# Mutational analysis of a minibinder against a streptococcal DUF5082 protein

The starting design is an 87-residue minibinder that lays three helices along the largely helical surface of a DUF5082 domain-containing protein from Streptococcus.

Target sequence: MGKIVDNEIYAQNARNCQINGDQKKQEADNAGAKIERLNAAKKILEEQLVLLNGKIDGAEKFFNGSAGDWKGDLKNECKFHFERGIKNLSEMENNYQDTLKNINGELVKLKASQIDLLGAAQSFWDQAQSWWNSIQ

Starting design: MTNEEFLEEMRKDMKESHKIFKEKRDKGDDSKNPSKSGELYKEFVNKAKEILYILKVLEKIEDTEVFEEVRDDLKENEDNKEELEDE

Folding the sequences together gives this model.
């Protein structure tokens, strides 16, 4: 068997390691793209929930503060419906907070997976370089 | 309660508040200062509209492809848990 056959084996091993490394990199890039999309969704959701809480608080302060001397059947009807709405808004906010918790959990998993995949890609690329270096 | 059911309840509550305002206006305001009470009611309606606008934005965010992916991932996790319970 000569050096030519050995070099062909080494080159094939190097190419196989490069393919495996490239596949791990593609998987890492896919995780990275999902991380970017989830971060964008999280940011918008957080911003809207902050605005919602601010508007709820402003409306509560309206009834208890600046409209504190507002009296009569019209005021009482408005306050009754607003207080019912606040209860429903609290349930909706809790549901969105659960969604944020789930997004955060998925982000933790994806970031850990991305790091592991990039490490695997680098390990395969290092092995490919070792095979290339073995060629006479 | 689903987010769609919640939004429908909020819309119904705001429509009922508007109906009550029209009925009280037509029968006269029973406050000491009807013009002030009308102004304060309009301010309340504006605050309610601001809340409804935020809810509409949240509804549109849920319709985006990104939120569909999150819901699909959550649904897959829920199905895996239920396989253990079906035994």
């Amino acid at each position: 068997m000569g050096k030519i056959v050995d070099n062909e084996i080494y080159a094939q091993n190097a190419r196989n390691c490069q393919i495996n490394g490239d596949q791990k990199k593609q998987e890492a890039d896919n995780a990275g793209a999902k991380i970017e999309r989830l971060n964008a969704a999280k940011k918008i959701l957080e911003e809207q929930l902050v605005l919602l809480n601010g508007k709820i608080d402003g409306a509560e302060k309206f009834f208890n503060g600046s409209a504190g001397d507002w009296k009569g059947d019209l005021k009482n009807e408005c306050k009754f419906h607003f207080e019912r709405g606040i209860k429903n808004l609290s349930e909706m906010e809790n549901n969105y907070q659960d969604t944020l918790k789930n997004i955060n959990g998925e982000l933790v998993k994806l970031k850990a997976s991305q790091i592991d995949l990039l490490g695997a890609a680098q390990s395969f690329w290092d092995q490919a370089q070792s095979w290339w270096n073995s060629i006479q | 309660m689903t987010n769609e059911e919640f939004l429908e309840e909020m819309r119904k509550d705001m429509k009922e508040s508007h109906k009550i305002f029209k009925e009280k206006r037509d029968k006269g305001d029973d406050s000491k200062n009807p013009s002030k009470s009308g102004e304060l009611y309009k301010e309340f309606v504006n605050k309610a509209k601001e809340i409804l606008y935020i809810l509409k934005v949240l509804e549109k965010i849920e319709d985006t492809e990104v939120f569909e992916e999150v819901r699909d991932d959550l649904k897959e996790n829920e199905d895996n848990k239920e396989e253990l319970e079906d035994e």

Binder helix 1 follows the target from Asp73 to Met92, helix 2 reaches from target Trp70 past Phe62 to Ile44, and helix 3 lies near target Arg37 and Ile103. All structures and outcomes are computed predictions and may not reflect real binding.

## Round 1: I20Y/E43T/K47M

Binder Ile20 touches target Glu77 and His81, Glu43 meets target Phe62, and Lys47 meets target Ala59 and Phe62. Built from the starting design, the variant is predicted to bind neither more strongly nor more weakly, and is set aside. Tyr20 trades target His81 for Leu74, while Thr43 and Met47 keep the same partners, which may explain the tie.

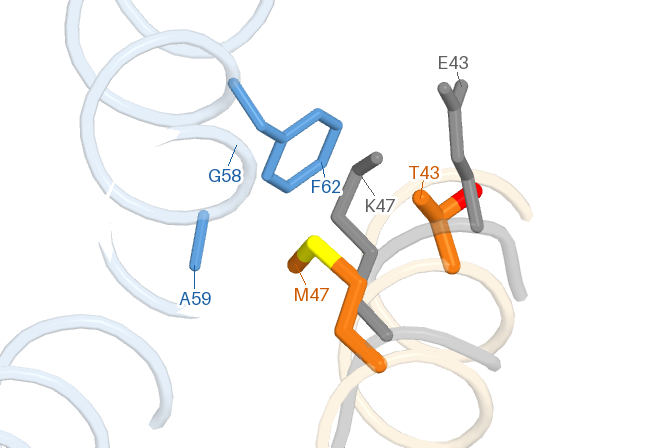
K47M and E43T beside target Gly58, Ala59 and Phe62, with old side chains gray, new ones orange and target residues blue. These views use one predicted model apiece and draw its polar contacts as dashes; the discussion ignores those that don't recur across predictions.

## Round 2: M10F/E43K

Binder Met10 lies over target Gly85 and Leu89, and Glu43 against target Phe62. Predicted binding is far stronger than that of the starting design, and both mutations are carried forward. Phe10 covers the same residues, Lys43 only grazes the target, and binder Asp13 gains a hydrogen bond to target His81. The ring plausibly fills the space over glycine, which lacks a side chain, although neither mutation is tested alone.

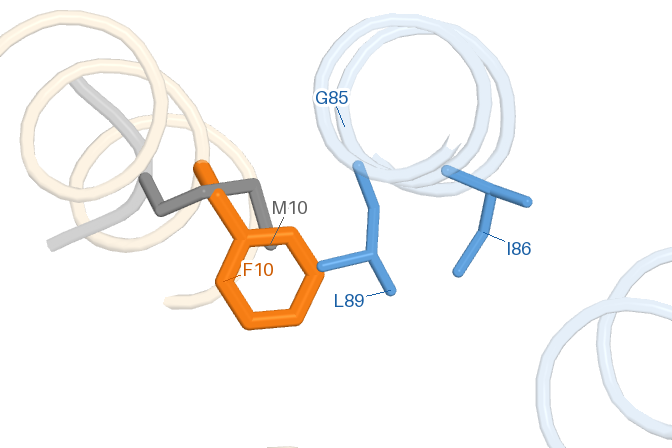
M10F beside target Gly85, Ile86 and Leu89.

## Round 3: N3L/L74R

Binder Asn3 hydrogen-bonds to target Asn95 and touches Met92 and Tyr96; binder Leu74 contacts target Asn102. With these mutations, the binder is expected to bind less readily. The pose shifts, Leu3 retains only target Met92, and Arg74 has no stable partner. Leucine's inability to replace the amide hydrogen bond may contribute.

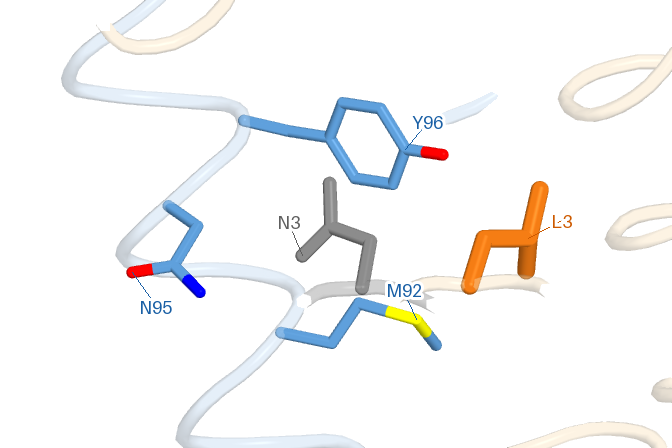
N3L beside target Met92, Asn95 and Tyr96.

## Round 4: F6K/V66Q/E69D

Binder Phe6 rests on target Asn88, Glu91 and Met92, and Val66 on target Arg37 and Leu38, while Glu69 pairs with that arginine. Built from the best design so far, the variant is modelled as a far weaker binder. Asp69 keeps the salt bridge, but Lys6 loses target Asn88 and Gln66 trades target Leu38 for Ala41. Lost hydrophobic surface is a likely cost.

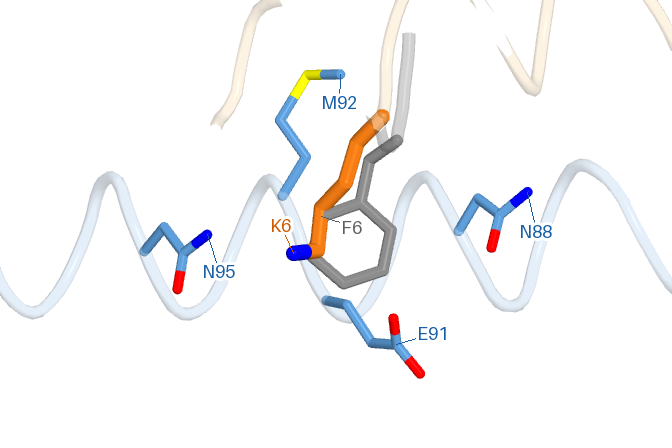
F6K beside target Asn88, Glu91 and Met92.

## Round 5: F10Q/L40Q

Binder Phe10 covers target Gly85 and Leu89, and Leu40 meets target Phe62, Ser66 and Ala67. Computed binding is far weaker than that of the best design so far. In a shifted pose, Gln40 stays in contact, but Gln10 moves to target Asn88. A polar amide probably suits the nonpolar patch at Gly85 poorly.

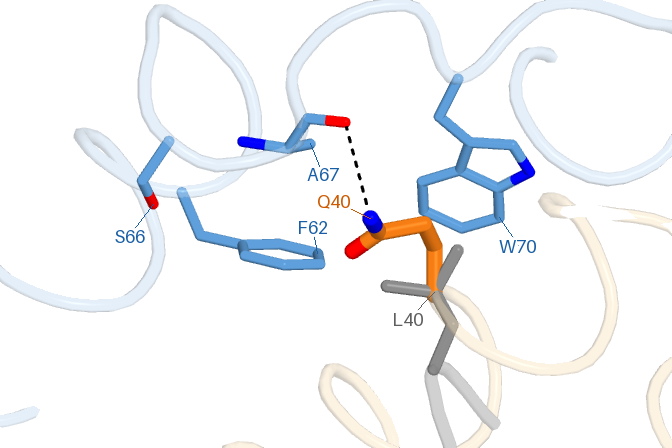
L40Q beside target Phe62, Ser66, Ala67 and Trp70.

## Round 6: F21V/L58M/D73H

Binder Phe21 sits among target Phe62, Trp70 and Cys78, Leu58 touches target Gln48 and Tyr96, and Asp73 pairs with target Lys34. The binder is now predicted to bind far less readily. Met58 adds target Leu45 and Leu49, but His73 loses steady contact and Val21 merely brushes target Cys78. Valine seems too short for this aromatic pocket.

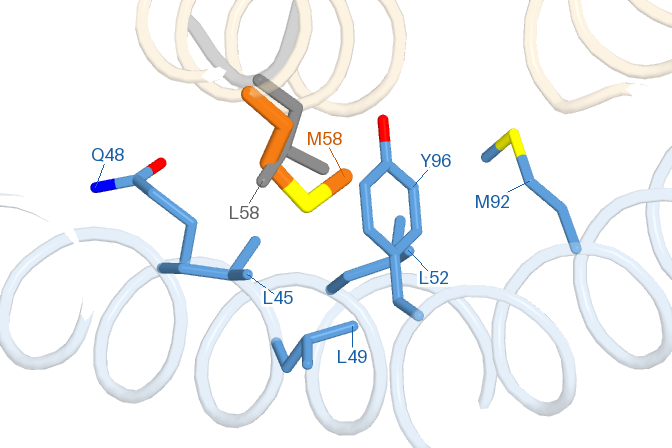
L58M beside target Leu45, Gln48, Leu49 and Tyr96.

## Round 7: K47R/E50M

Binder Lys47 leans on target Phe62, and Glu50 forms a salt bridge with target Lys55. Against the best design so far, this variant is the weaker binder in the prediction. Arg47 adds a hydrogen bond to the backbone of target Gly58. Met50 still touches target Lys55 but lacks the complementary charge, a loss that may outweigh the new bond.

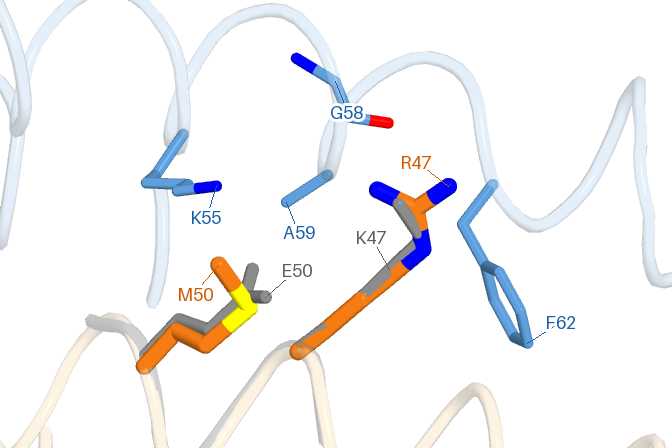
K47R and E50M beside target Lys55, Gly58 and Phe62.

## Round 8: D13A/I51W

Binder Asp13 pairs with target Arg84 and hydrogen-bonds to His81 and the Gly85 backbone; binder Ile51 touches target Leu89. Predicted binding is far weaker than that of the best design so far. No reliable pose emerges, so contacts cannot explain the result. Removing the polar network or crowding the interface with tryptophan could each be responsible.

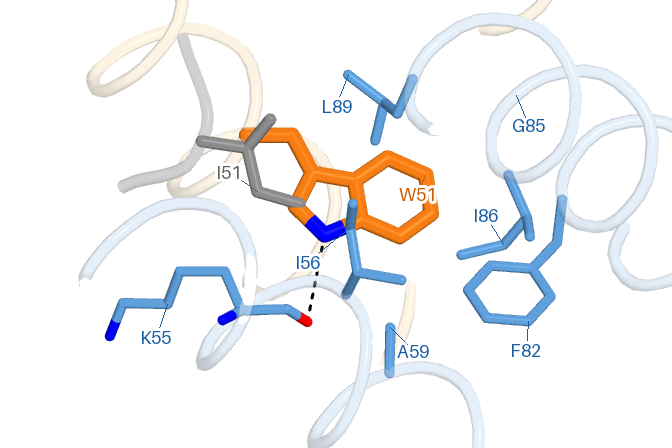
I51W beside target Lys55, Phe82 and Leu89.

## Round 9: I20V/V57K/D73E

Binder Ile20 contacts target Leu74, Glu77 and Cys78, Val57 meets target Gln48, and Asp73 pairs with target Lys34. So mutated, the binder is expected to bind less readily. Lys57 keeps its partner, but Val20 reaches only target Glu77, and Glu73 loses the salt bridge while remaining near the like-charged target Glu106. Reduced packing at position 20 may contribute.

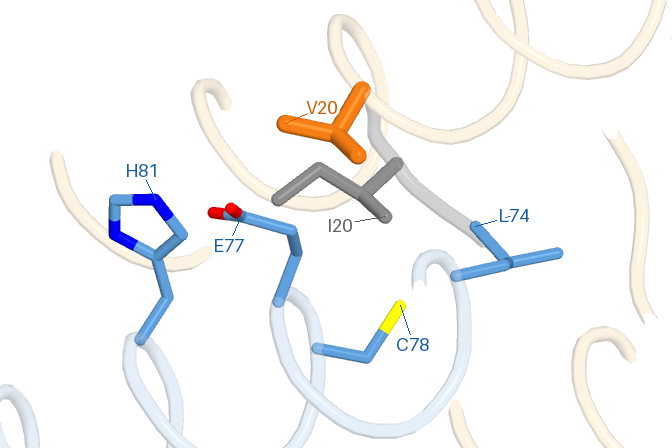
I20V beside target Leu74, Glu77 and Cys78.

## Round 10: K24Y/S31D/I61L

Binder Lys24 touches target Trp70, Ile61 touches target Ile44, and Ser31, in a binder loop, has no lasting contact. The variant is the stronger binder in the prediction and becomes the best design so far. Tyr24 stays on the tryptophan, Asp31 remains free, and Leu61 adds target Ala41 and Leu45. Aromatic packing and broader hydrophobic coverage could both help, but their effects are not separated.

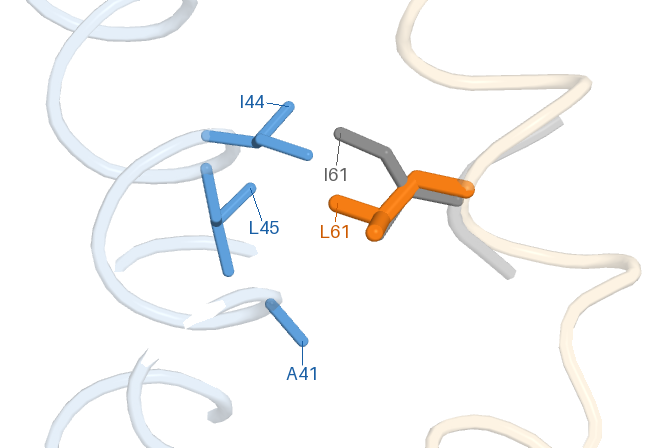
I61L beside target Ala41, Ile44 and Leu45.

## Round 11: F6K/L40Y/V66D

Binder Phe6 contacts target Asn88, Glu91 and Met92, Leu40 meets target Ser66 and Ala67, and Val66 meets target Arg37 and Leu38. Modelled binding is weaker than that of the round 10 design. Lys6 and Asp66 form salt bridges with target Glu91 and Arg37, respectively, and Tyr40 hydrogen-bonds to target Asp69. These polar gains apparently do not repay the lost hydrophobic side chains.

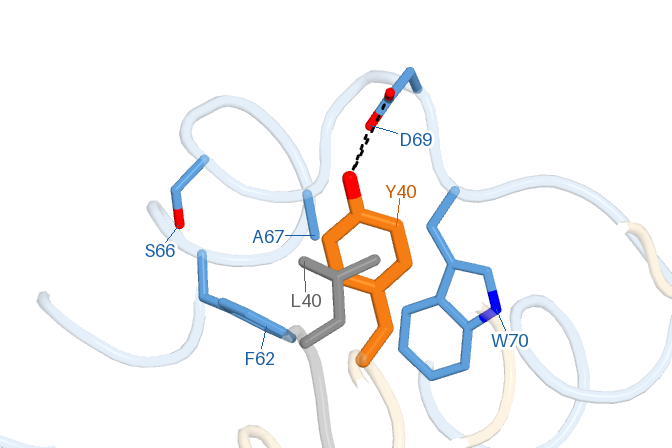
L40Y beside target Phe62, Ala67, Asp69 and Trp70.

## Round 12: S17P/F67W

Binder Ser17 lies against target His81 and Phe82, and Phe67 against target Thr99 and Ile103. The binder is now predicted to bind far less readily. Pro17 keeps its neighbors, and Trp67 trades target Ile103 for Ala41, Leu45 and Tyr96. Proline may distort binder helix 1, consistent with the binder's N-terminal residues losing their hydrogen bonds to target Asn95.

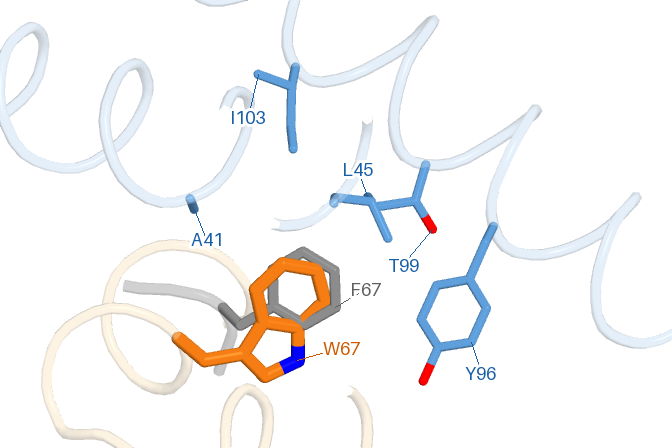
F67W beside target Ala41, Leu45, Tyr96, Thr99 and Ile103.

## Round 13: L55F/L58H

Binder Leu55 touches target Leu89, and Leu58 touches target Gln48 and Tyr96. Built from the best design so far, the variant is computed to be the weaker binder. His58 hydrogen-bonds to target Tyr96, Phe55 finds no steady partner, and binder Glu50 loses its salt bridge. The new bond probably compensates poorly for the lost packing and charge pairing.

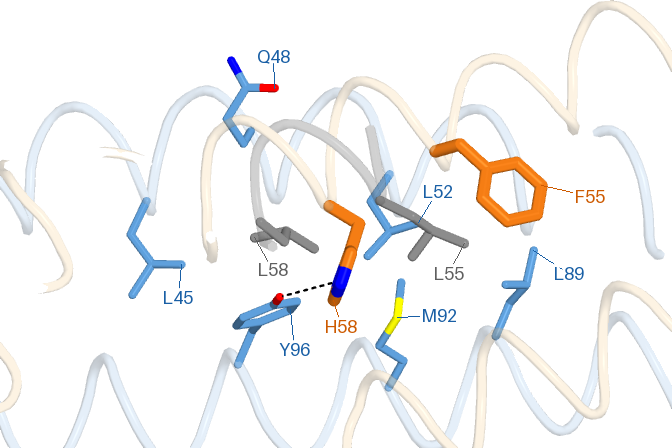
L58H and L55F beside target Gln48, Leu89 and Tyr96.

## Round 14: F21S/E50I

Binder Phe21 nestles among target Phe62, Phe63, Trp70 and Cys78, while Glu50 pairs with target Lys55. Predicted binding falls far below that of the best design so far. Ser21 loses hold of the pocket, and Ile50 touches the lysine without a salt bridge. Both losses likely matter, echoing rounds 6 and 7.

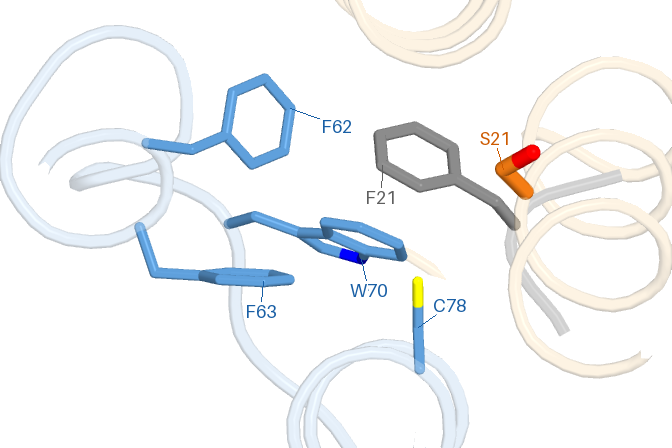
F21S beside target Phe62, Phe63, Trp70 and Cys78.

## Round 15: K43V/D73R

Binder Lys43 skims target Phe62 and Ser66, and Asp73 pairs with target Lys34 near Glu106. The binder is expected to bind about as before, and the mutations are not kept. Val43 contacts target Phe62, while Arg73 pairs with target Glu106 but approaches Lys109. Either charge at position 73 thus meets both attraction and repulsion, which may explain the tie.

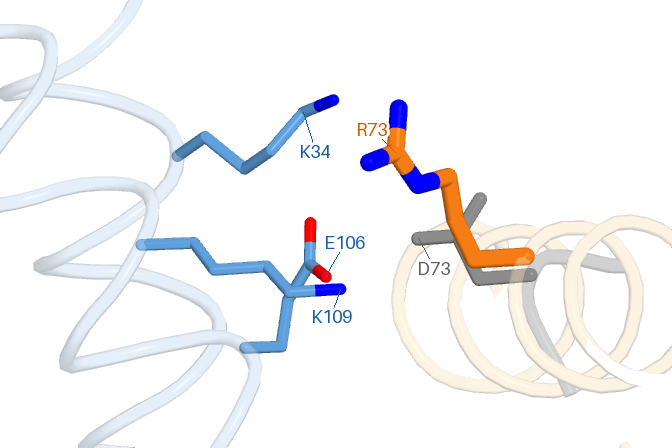
D73R beside target Lys34, Glu106 and Lys109.

## Round 16: F6L/F21Y/L40N

Binder Phe6 covers target Asn88, Glu91 and Met92, Phe21 occupies the aromatic pocket, and Leu40 meets target Ser66 and Ala67. The variant is predicted to be a weaker binder than the best design so far. Leu6 keeps its partners, but Tyr21 retains only target Trp70 and Asn40 makes scant contact. The pocket may accommodate the added hydroxyl poorly.

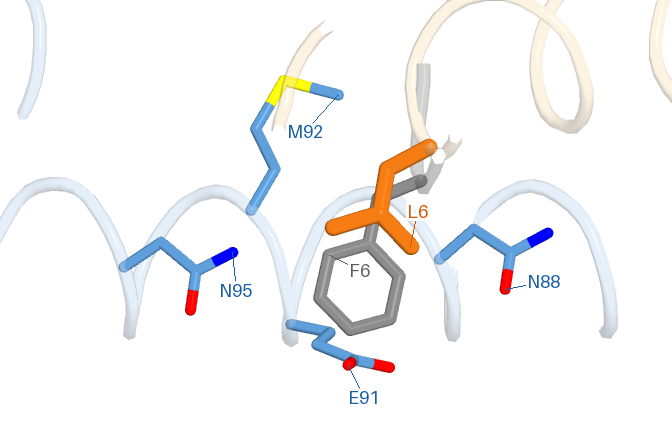
F6L beside target Asn88, Glu91 and Met92.

## Round 17: D13E/L55A/E78K

Binder Asp13 engages target His81, Arg84 and Gly85, Leu55 touches target Leu89, and binder Glu78 has no stable partner. Computed binding is on par with that of the best design so far, which is retained. Glu13 preserves the bonds to target His81 and Arg84, Ala55 makes only glancing contact, and Lys78 stays free. Either carboxylate appears to serve at position 13, and bulk at 55 seems dispensable.

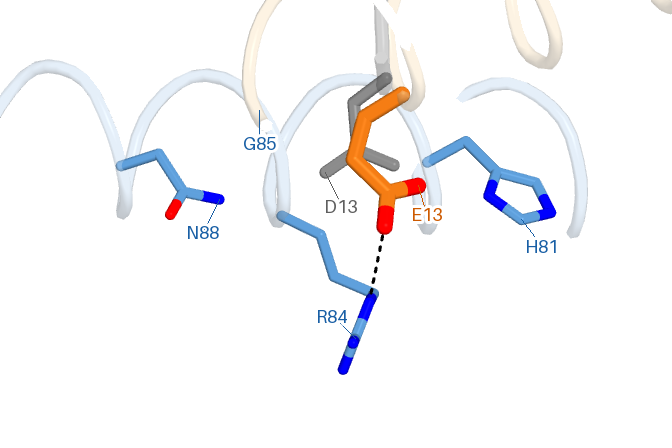
D13E beside target His81, Arg84 and Gly85.

## The final design and the target's preferences

The best design overall comes from round 10, carries M10F/K24Y/S31D/E43K/I61L, and is predicted to bind far more strongly than the starting design.

Final design: MTNEEFLEEFRKDMKESHKIFKEYRDKGDDDKNPSKSGELYKKFVNKAKEILYILKVLEKLEDTEVFEEVRDDLKENEDNKEELEDE

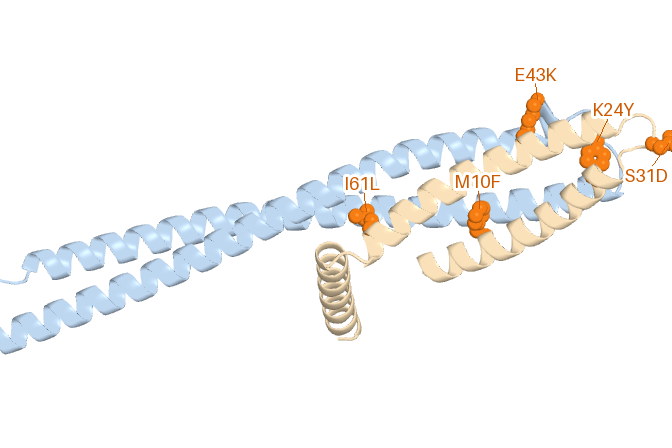
The final complex, with the target pale blue, the binder pale orange and side chains that differ from the start as orange spheres.

Because mutations are always tested in groups, preferences at single positions are inferred. The predictions favor a hydrophobic binder face: Phe10 over target Gly85 and Leu89, Phe21 in the pocket of target Phe62, Phe63, Trp70 and Cys78, and Phe6 against target Met92. They also favor aliphatic side chains at binder positions 20, 40, 58, 61 and 66, and accommodate Tyr24 against target Trp70. The preferred polar anchors are a carboxylate at binder position 13, facing target His81 and Arg84, and Glu50, facing target Lys55. Binder positions 43, 47, 55 and 73 tolerate some variation.

The predictions disfavor small or polar replacements for binder Phe6, Phe10 and Phe21, loss of the acidic anchors or the Asn3 hydrogen bond, proline within helix 1, and possibly tryptophan at position 51. They generally favor keeping hydrophobic packing over exchanging it for new hydrogen bonds or salt bridges.